Reading an Antibody Interface on a YozE Family Protein, One Substitution at a Time

The target is a YozE family protein from the bacterium Mesorhizobium, a small chain that may be one domain of the full protein. The binder is an antibody Fv, a heavy variable domain (H:) paired with a light one (L:). Residues are numbered sequentially along each chain shown, not by an antibody numbering scheme. The structures and the binding effects described here all come from computation; none was measured.

Target sequence: MTFNEFITSRRVVDNPYGDFIKQAQGDQCFPAIENWEQIVEYIRDRRLRRGATAAALTVWRHYLSKTRLN

Starting design: VH: QVQLVQSGAEVKKTGSSVKVSCKASGYSGLPPQFHWVRQAPGQALEWMGHFFTYSGEAKYNDKFKGRVTLTVDRSMSTAYMELSSLRSEDTAMYYCKTDSDGRLYWGQGTMVTVSS VL: DIVMTQSPDSLAVSLGERATINCKSSQSLYASSGGKSLITWYQQKPGQPPKLLIYWASNRASGVPDRFSGSGSGTDFTLTISSLQAEDVAVYYCQNPVKYPLTFGQGTKVEIK

Predicted starting complex, target first:
């Protein structure tokens, strides 16, 4: 399961985690993501607000837990 | 806003190499990635690969079997696609593509003609 | 490699009528938990680079008219033009944007009948 596939199946909840999901699902050019550094560069490119990195890290860790069984 | 300007048309002989440039302008940094797509005359679009600008990683379509090399010169804001061991079937329009601020940008295309 | 197979290869439709283009992937392009499918549709007119129409199977890109809609899931996807206009004459491509290599379909040429 890719990160992009994981994103498509997430519900948009009203919290910072959900704000990142909403941003990603609404982005017509959301890039193919394979690692954390690419998410950091995405945040920079899209000029996302302060706190976006912490929110995205929570999403990334959730993705990793779903794909690595730990 | 981002604009992608590609290098000019090329006429090459079989067995040689071509290097197409794609300069990004109007962006305060570099786009996070560049894709390369080609289209032979009257044929379908063909994905060649992409390059992640800051990590320096590339992914290639195995169809090209190591003949494609993608790079980015960060100081020049320029992506490069090099195709080696050219064959007549490599005659195509070559496009670079990227995104910025949720908008998709294509270069104007570079026609590469390969003849014996 | 994921093979993207479009049908038909060409399609002639009268102005104002519905055009339907199908795309089938050789593997599933979405998470099994009911997420949106990750398929992209492009429009290409002669002498121009492709233009993004639809992303994530059903979302219209910015500036794309309402007559364009995308649907489908798993391996079977559809682009629909509800009322064909003269400016819609083009070749349409589906693309797998997520599983390497990021392959395109062979294209569907849409013409006025």
């Amino acid at each position: 399961m890719t990160f992009n596939e994981f994103i498509t199946s997430r519900r948009v909840v009203d919290n910072p985690y959900g704000d990142f999901i909403k941003q990603a699902q609404g982005d017509q050019c959301f890039p193919a993501i394979e690692n954390w550094e690419q998410i950091v560069e995405y945040i920079r490119d899209r000029r996302l607000r302060r706190g976006a990195t912490a929110a995205a890290l929570t999403v990334w860790r959730h993705y990793l837990s779903k794909t690595r069984l730990n | 806003q981002v604009q992608l300007v590609q290098s000019g048309a090329e006429v090459k002989k079989t067995g040689s190499s071509v290097k197409v440039s794609c300069k990004a302008s109007g962006y305060s940094g570099l786009p996070p990635q560049f894709h390369w797509v080609r289209q032979a005359p009257g044929q379908a679009l063909e994905w060649m690969g992409h390059f992640f600008t800051y990590s320096g990683e590339a992914k290639y379509n195995d169809k090209f079997k190591g003949r494609v090399t993608l790079t980015v010169d960060r100081s020049m804001s320029t992506a490069y696609m090099e195709l080696s061991s050219l064959r007549s079937e490599d005659t195509a329009m070559y496009y670079c593509k990227t995104d910025s601020d949720g908008r998709l940008y294509w270069g104007q295309g570079t026609m590469v003609t390969v003849s014996s | 490699d994921i093979v993207m197979t479009q049908s038909p290869d060409s399609l002639a439709v009268s102005l104002g009528e519905r055009a339907t283009i199908n795309c089938k992937s050789s593997q599933s392009l979405y998470a099994s938990s009911g997420g949106k499918s990750l398929i992209t549709w492009y429009q290409q007119k002669p002498g121009q680079p492709p233009k993004l129409l639809i992303y994530w199977a059903s979302n219209r890109a910015s500036g794309v008219p309402d007559r364009f809609s995308g649907s489908g899931s798993g391996t079977d996807f559809t682009l629909t033009i509800s009322s064909l206009q003269a400016e819609d004459v083009a070749v349409y491509y589906c693309q797998n944007p997520v599983k390497y290599p990021l392959t395109f379909g062979q294209g569907t040429k849409v013409e006025i009948k």

In the starting model, the heavy chain covers the loop from the target's Asp27 to Asn35 and the helix that follows it. H:Phe52 packs on the target's Gln38, H:Tyr54 on its Glu41, and H:Pro32 on its Asp45. H:Lys59 forms a salt bridge with the target's Glu34, and H:Asp99 forms one with its Arg46. The light chain lies over the target's first helix, where L:Leu38 packs on the target's Asn4, Glu5 and Thr8, L:Trp56 packs on Ile7, Thr8 and Gln25, and L:Lys99 pairs with Glu5. This surface is rich in acidic side chains, with oily and polar patches between them. Each variant below is built on the running best, which at first is this starting design.

Where H:Pro32Leu + H:Asp99Glu is made, this binder's predicted affinity climbs by a large margin, and the pair becomes the running best. Position 32 is in the first heavy-chain loop, CDR-H1. Proline there packs only on the target's Asp45, while leucine also reaches the target's Pro31, Glu41 and Tyr42. Position 99, in CDR-H3, keeps its salt bridge to the target's Arg46 and its packing on Cys29, though the longer acid now also sits near Asp27, a like charge. The broader greasy contact of H:Leu32 is a plausible source of the gain, but the two substitutions arrive together and cannot be separated here.

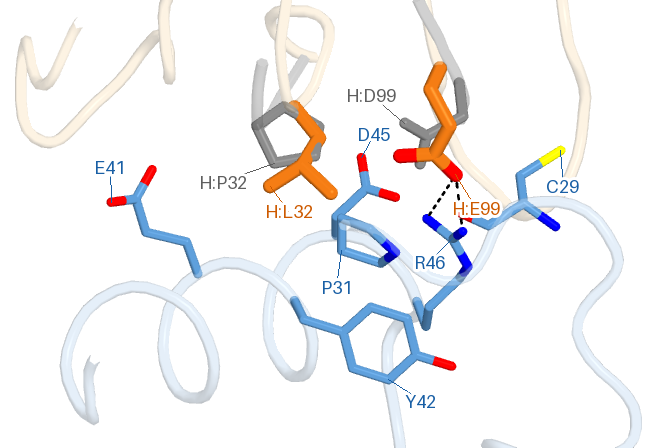
Close-up of H:Pro32Leu and H:Asp99Glu, old side chains in gray and new ones in orange, with the target's Cys29, Pro31, Glu41, Tyr42, Asp45 and Arg46 in blue. Throughout, dashed lines are the polar contacts of just the one model drawn; a bond that most other predictions lack is treated as absent in the text.

If the binder is given L:Leu38Ala, it will likely bind the target worse than the running best, which stays as it was. This residue belongs to CDR-L1. Leucine packs on the target's Asn4, Glu5 and Thr8; alanine keeps only a faint touch on Thr8. The model shows some compensation, with the side chain of L:Trp56 gaining hydrogen bonds to the backbone of the target's Ala24 and Gln25, but the prediction still falls. Since this is a single substitution, the loss belongs to it, probably because alanine is too small to fill leucine's place.

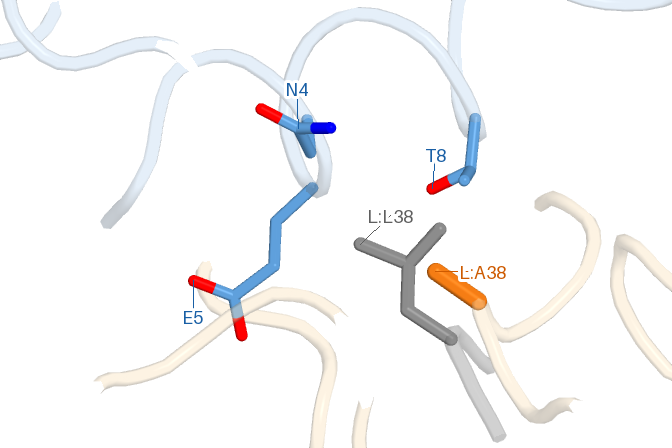
Close-up of L:Leu38Ala, with the target's Asn4, Glu5 and Thr8.

The H:Ser100Glu + L:Tyr55Leu variant's engagement with the target likely fades, and steeply, so the running best is kept. H:Ser100, in CDR-H3, hydrogen-bonds to the target's Asp45. L:Tyr55, a framework residue, packs on the target's Asp27 and Gln28 and hydrogen-bonds through its side chain to the backbone of Gly26. The model cannot place either replacement reliably, so these contacts can no longer be counted on. Glutamate would bring negative charge toward Asp45, and leucine has no hydroxyl to replace tyrosine's. Either change could hurt, and the pair does not say which matters more.

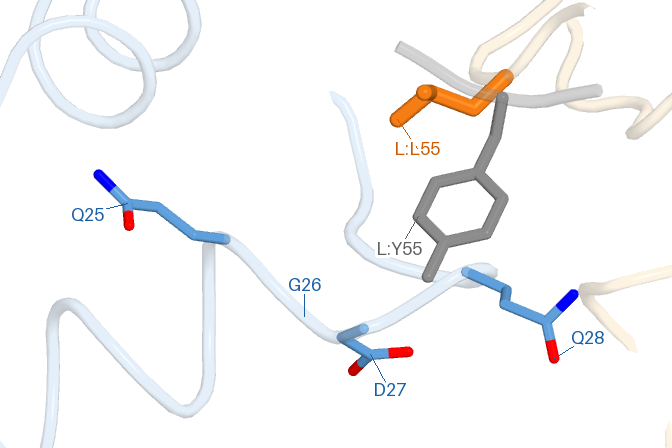
Close-up of L:Tyr55Leu, with the target's Gln25, Gly26, Asp27 and Gln28.

By prediction, H:Glu57Gln in the binder strengthens binding to the target, and the substitution is carried forward in a new running best. Position 57 is in CDR-H2. Glutamate hydrogen-bonds to the target's Asn35 and Gln38; glutamine keeps both bonds, adds one to Glu37, and packs on Gln38. The likely reason is charge: a neutral amide can sit beside the acidic Glu37 without the repulsion a carboxylate would feel.

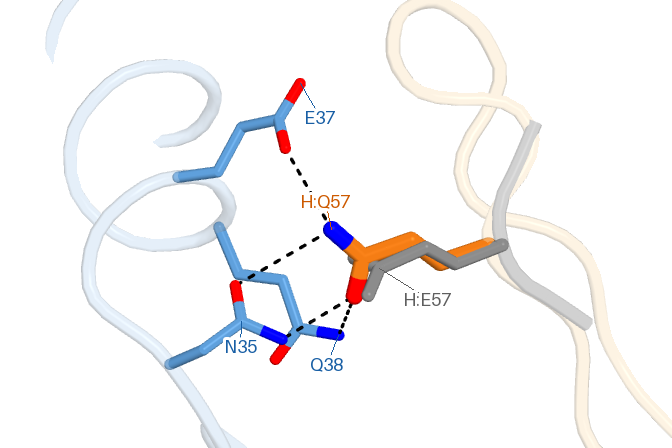
Close-up of H:Glu57Gln, with the target's Asn35, Glu37 and Gln38.

Where L:Ser33Asn + L:Lys36Thr is made, this binder's affinity is preserved in the prediction, about level with the running best, which does not change. Both positions are in CDR-L1. Residue 33 only grazes the target, at Ser9 before and at Ser9 and Arg10 after. Residue 36 bonds to the target's Thr8 through its own backbone, and threonine keeps that bond while giving up lysine's packing on Thr8. A contact made by the backbone can often survive a change of side chain, which fits the result.

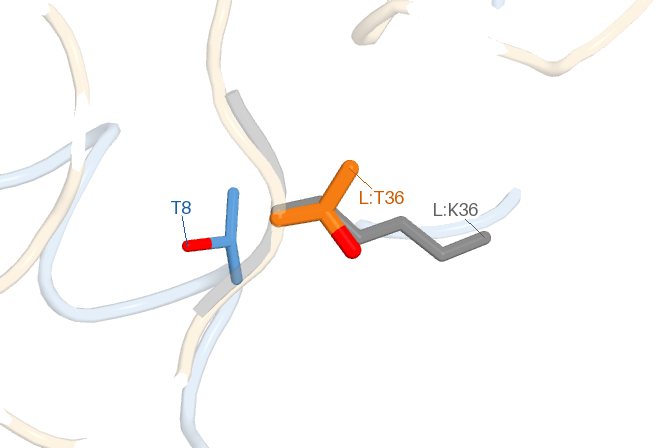
Close-up of L:Lys36Thr, with the target's Thr8.

If the binder is given H:Leu32Tyr + L:Ser62Asp, it will likely bind the target much worse, and the running best stands. H:Tyr32 still packs on the target's Pro31, Glu41 and Asp45 but loses Tyr42. Nearby, H:Phe52 loses its packing on Pro31, H:Tyr54 its backbone hydrogen bond to Glu41, and H:Gln57 its packing on Gln38. In CDR-L2, residue 62 keeps its backbone hydrogen bond to the target's Gln28. The losses gather around the heavy-chain change, which suggests that the bulkier, more polar tyrosine fits poorly there, although the pair leaves room for doubt.

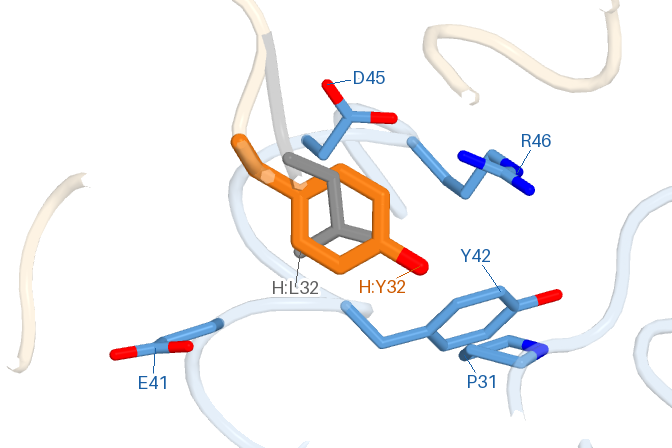
Close-up of H:Leu32Tyr, with the target's Pro31, Glu41, Tyr42, Asp45 and Arg46.

The H:Gln57Asn variant's engagement with the target likely fades, so glutamine stays in the running best. Asparagine carries the same amide on a shorter side chain. It still hydrogen-bonds to the target's Asn35 and Gln38, but the bond to Glu37 and the packing on Gln38 are gone. Here length appears to matter as well as chemistry, and with only one substitution the effect is cleanly assigned.

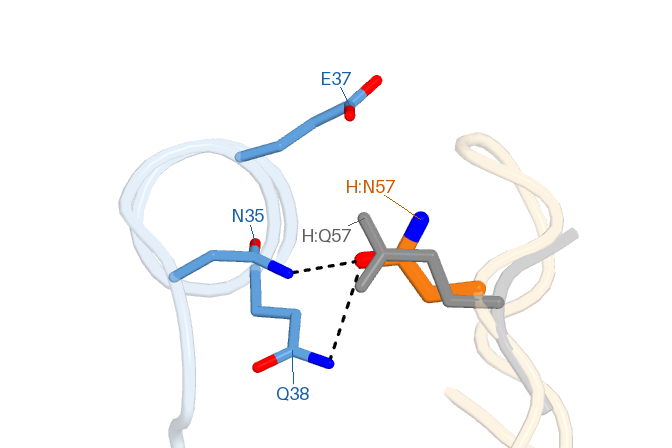
Close-up of H:Gln57Asn, with the target's Asn35, Glu37 and Gln38.

By prediction, H:Asp101Ile + L:Gly35Arg in the binder weakens binding to the target severely, and the running best is unchanged. H:Asp101, in CDR-H3, bonds to the target's Asp45 through its backbone, and isoleucine keeps that bond. L:Gly35, in CDR-L1, lightly touches Thr8 and Ser9, and arginine still touches Thr8. The listed contacts do not account for so large a drop, nor do they show which substitution is to blame.

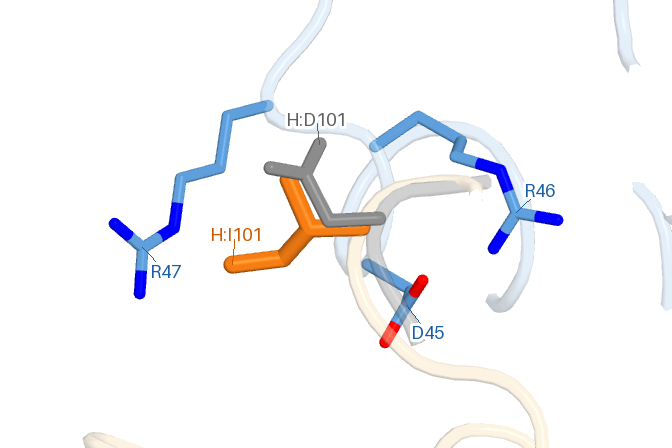
Close-up of H:Asp101Ile, with the target's Asp45, Arg46 and Arg47.

Where L:Ser62Asp + L:Val98Ile is made, this binder's predicted affinity is preserved, and the running best remains in place. Residue 62 again keeps its backbone hydrogen bond to the target's Gln28. In CDR-L3, L:Val98 packs on the target's Thr2 and Asn4, and isoleucine exchanges Thr2 for Ala32 while holding Asn4. Valine and isoleucine are both greasy and similar in shape, so a small effect is reasonable. That L:Ser62Asp is tolerated here also makes it a less likely cause of the steep fall seen when it accompanied H:Leu32Tyr.

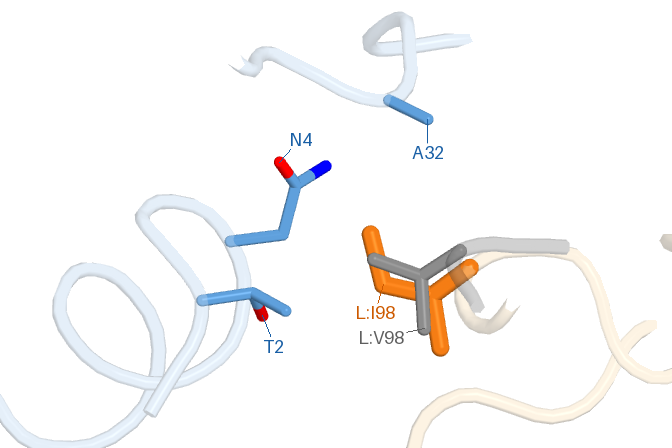
Close-up of L:Val98Ile, with the target's Thr2, Asn4 and Ala32.

If the binder is given H:Glu99Asp + L:Tyr30Ser, it will likely bind the target better, and this pair enters the running best. The heavy-chain change restores the aspartate of the starting design. It keeps the salt bridge to the target's Arg46 and the packing on Cys29, and still lies near the like charge of Asp45. L:Ser30, in CDR-L1, holds the same backbone hydrogen bond to the target's Glu5 that tyrosine made. Elsewhere, H:Leu32 gains a backbone hydrogen bond to Asp45 while H:Ser100 loses its bond to that residue. The contacts offer no clear reason for the gain, and the credit cannot be divided.

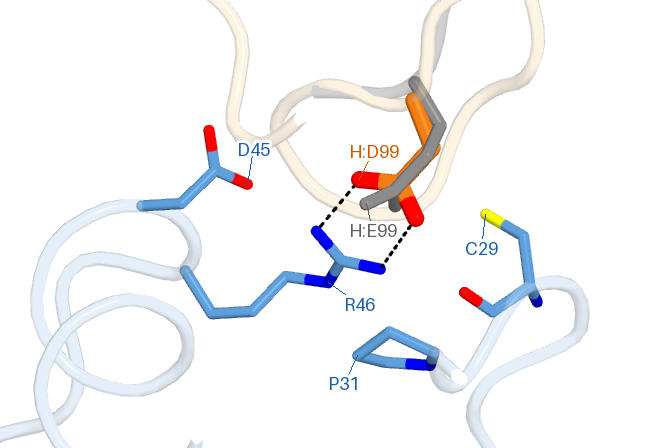
Close-up of H:Glu99Asp, with the target's Cys29, Pro31, Asp45 and Arg46.

The H:Asp101Ser + L:Ile39Leu variant's engagement with the target likely remains steady, and the running best is retained. Serine at 101 keeps the backbone hydrogen bond to the target's Asp45. L:Ile39, in CDR-L1, has no lasting contact with the target, and neither does leucine. With nothing lost at the interface, an even result is what one would expect.

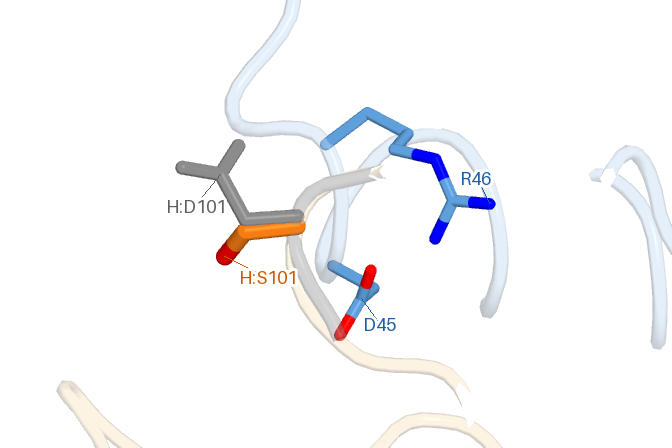
Close-up of H:Asp101Ser, with the target's Asp45 and Arg46.

By prediction, H:Thr53Ile + L:Ser33Gly in the binder leaves binding to the target as it is, and the running best holds. H:Thr53, in CDR-H2, only brushes the target's Glu41, and so does isoleucine. L:Ser33 and its glycine replacement make equally faint contact with Ser9. Side chains that do so little at the interface have little to lose.

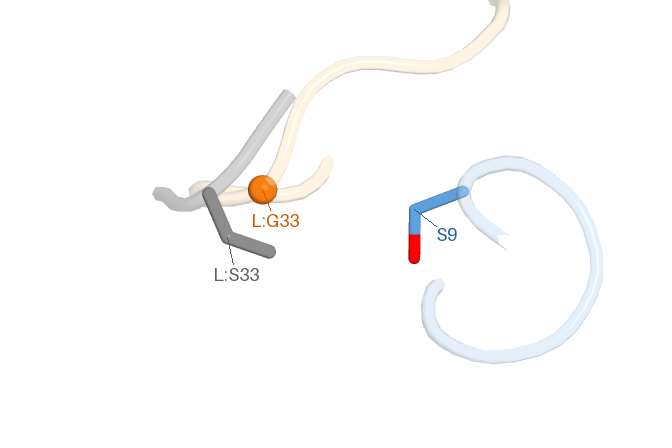
Close-up of L:Ser33Gly, with the target's Ser9.

Where H:Phe52His + L:Leu38Tyr is made, this binder's predicted affinity slips a long way, and the running best is kept. H:Phe52 packs on the target's Pro31, Gln38 and Glu41, whereas histidine keeps only Gln38. L:Tyr38 still packs on Glu5 and Thr8 but loses Asn4. H:Tyr54 also gives up its packing on Arg44 and its backbone hydrogen bond to Glu41. Replacing phenylalanine with the smaller, more polar histidine probably costs greasy contact, but both substitutions disturb packing and their shares are unknown.

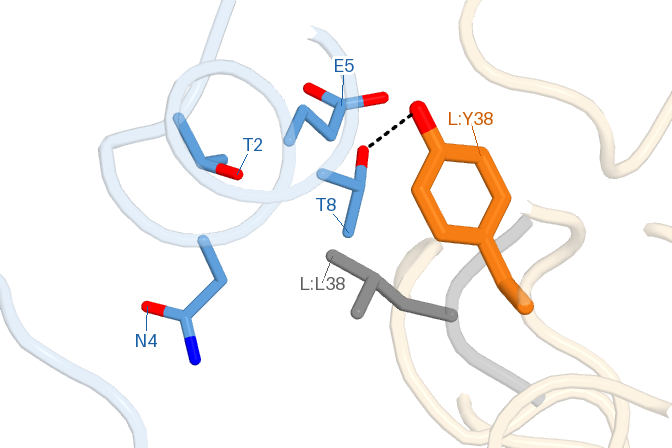
Close-up of L:Leu38Tyr, with the target's Thr2, Asn4, Glu5 and Thr8.

If the binder is given H:Asp101Ser + L:Ser33Gly, it will likely bind the target no differently, so the running best does not move. Both substitutions have appeared before with other partners. The backbone hydrogen bond from residue 101 to the target's Asp45 persists, and glycine at L:33 merely gives up a faint touch on Ser9.

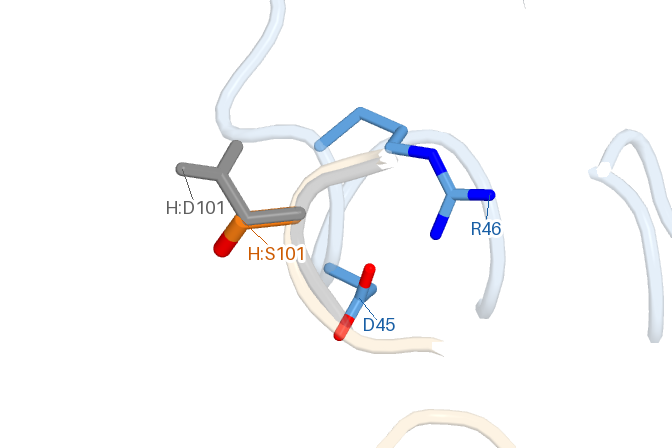
Close-up of H:Asp101Ser, made alongside L:Ser33Gly, with the target's Asp45 and Arg46.

The H:Asp101Ser + L:Tyr100Pro variant's engagement with the target likely remains steady, and the running best is again unchanged. The heavy-chain bond to the target's Asp45 is kept once more. L:Tyr100, in CDR-L3, packs on the target's Glu34, and proline has no steady contact at all. A visible contact is therefore not always a valuable one; this one appears to contribute little.

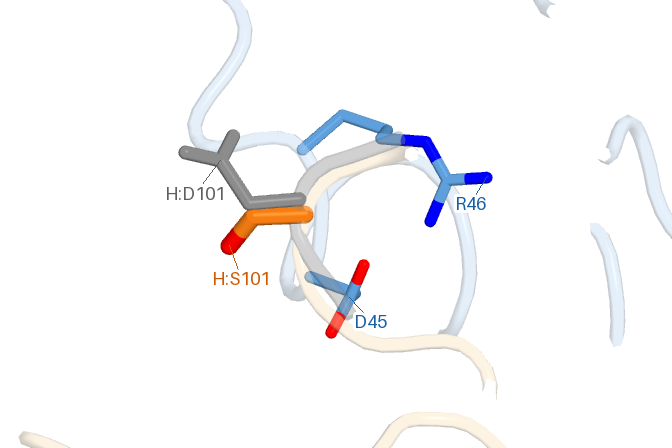
Close-up of H:Asp101Ser, made alongside L:Tyr100Pro, with the target's Asp45 and Arg46.

By prediction, H:Gly102Asp + L:Ser30Ile in the binder weakens binding to the target greatly, and the running best stays. H:Gly102, in CDR-H3, makes a backbone hydrogen bond to the target's Gln28. Aspartate keeps it and packs on Arg46, but also places a negative charge near the target's Asp27. L:Ile30 loses the backbone hydrogen bond to Glu5 that serine had. Repulsion from Asp27 is one likely cost and the lost bond another; the pair does not separate them.

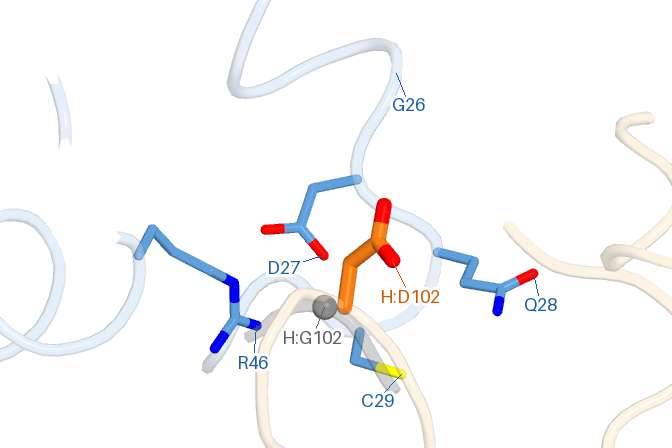
Close-up of H:Gly102Asp, with the target's Gly26, Asp27, Gln28, Cys29 and Arg46.

Where H:Leu30Pro is made, this binder's affinity is preserved in the prediction, and the running best is not replaced. This CDR-H1 residue sits at the margin, with only a slight touch on the target's Asp45 before and after. A side chain this far out has little direct influence on binding, and the even result agrees.

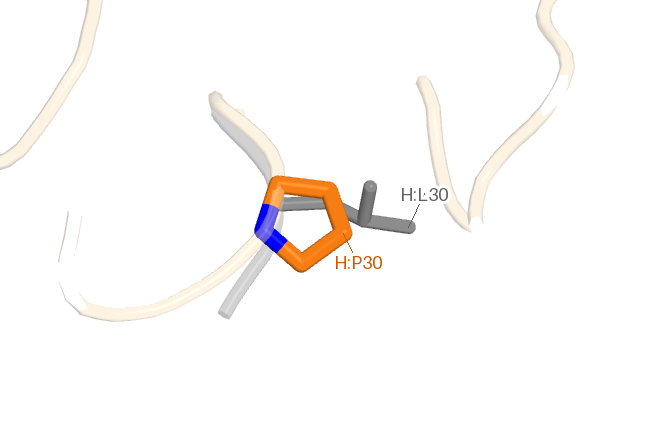
Close-up of H:Leu30Pro; no target residue is close enough to be drawn.

The overall best is therefore the design that took in H:Glu99Asp + L:Tyr30Ser. Relative to the start it carries H:Pro32Leu, H:Glu57Gln and L:Tyr30Ser, with H:99 back to aspartate, and it is predicted to bind far better than the starting design.

Final design: VH: QVQLVQSGAEVKKTGSSVKVSCKASGYSGLPLQFHWVRQAPGQALEWMGHFFTYSGQAKYNDKFKGRVTLTVDRSMSTAYMELSSLRSEDTAMYYCKTDSDGRLYWGQGTMVTVSS VL: DIVMTQSPDSLAVSLGERATINCKSSQSLSASSGGKSLITWYQQKPGQPPKLLIYWASNRASGVPDRFSGSGSGTDFTLTISSLQAEDVAVYYCQNPVKYPLTFGQGTKVEIK

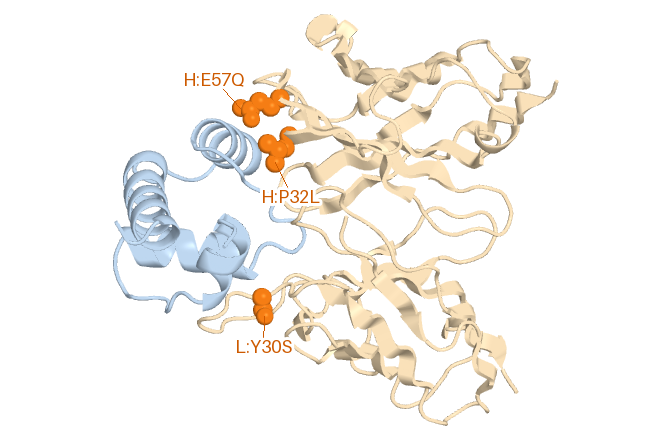
The whole final complex, with the target in pale blue, the binder in pale orange, and the side chains that differ from the start as orange spheres.

Taken together, the predictions favor a binder that pairs greasy packing with carefully placed polar groups. At H:32, leucine spans the target's Pro31, Glu41, Tyr42 and Asp45; proline and tyrosine both fare worse in the company of other changes. At H:57, the evidence is cleanest: a neutral side chain of glutamine's length is favored, since glutamate and asparagine each do worse on their own. At L:38, leucine is preferred, as alanine alone weakens the prediction and tyrosine appears in a poor pair. Phenylalanine at H:52 and tyrosine at L:55 look worth keeping, though each was tested only alongside another substitution.

An acid at H:99 suits the target's Arg46, and both aspartate and glutamate make that salt bridge. Elsewhere, new negative charge deserves caution near the target's Asp27, Glu37 and Asp45, with glycine the safer choice at H:102. This is not a blanket rule, because aspartate at L:62 is tolerated in one pair. H:101 bonds through its backbone and accepts serine, but isoleucine there belongs to a pair that fails badly for unclear reasons. L:33, L:36, L:98, L:100, H:30 and H:53 appear forgiving, which makes them reasonable places to change for other purposes while the central contacts are left alone.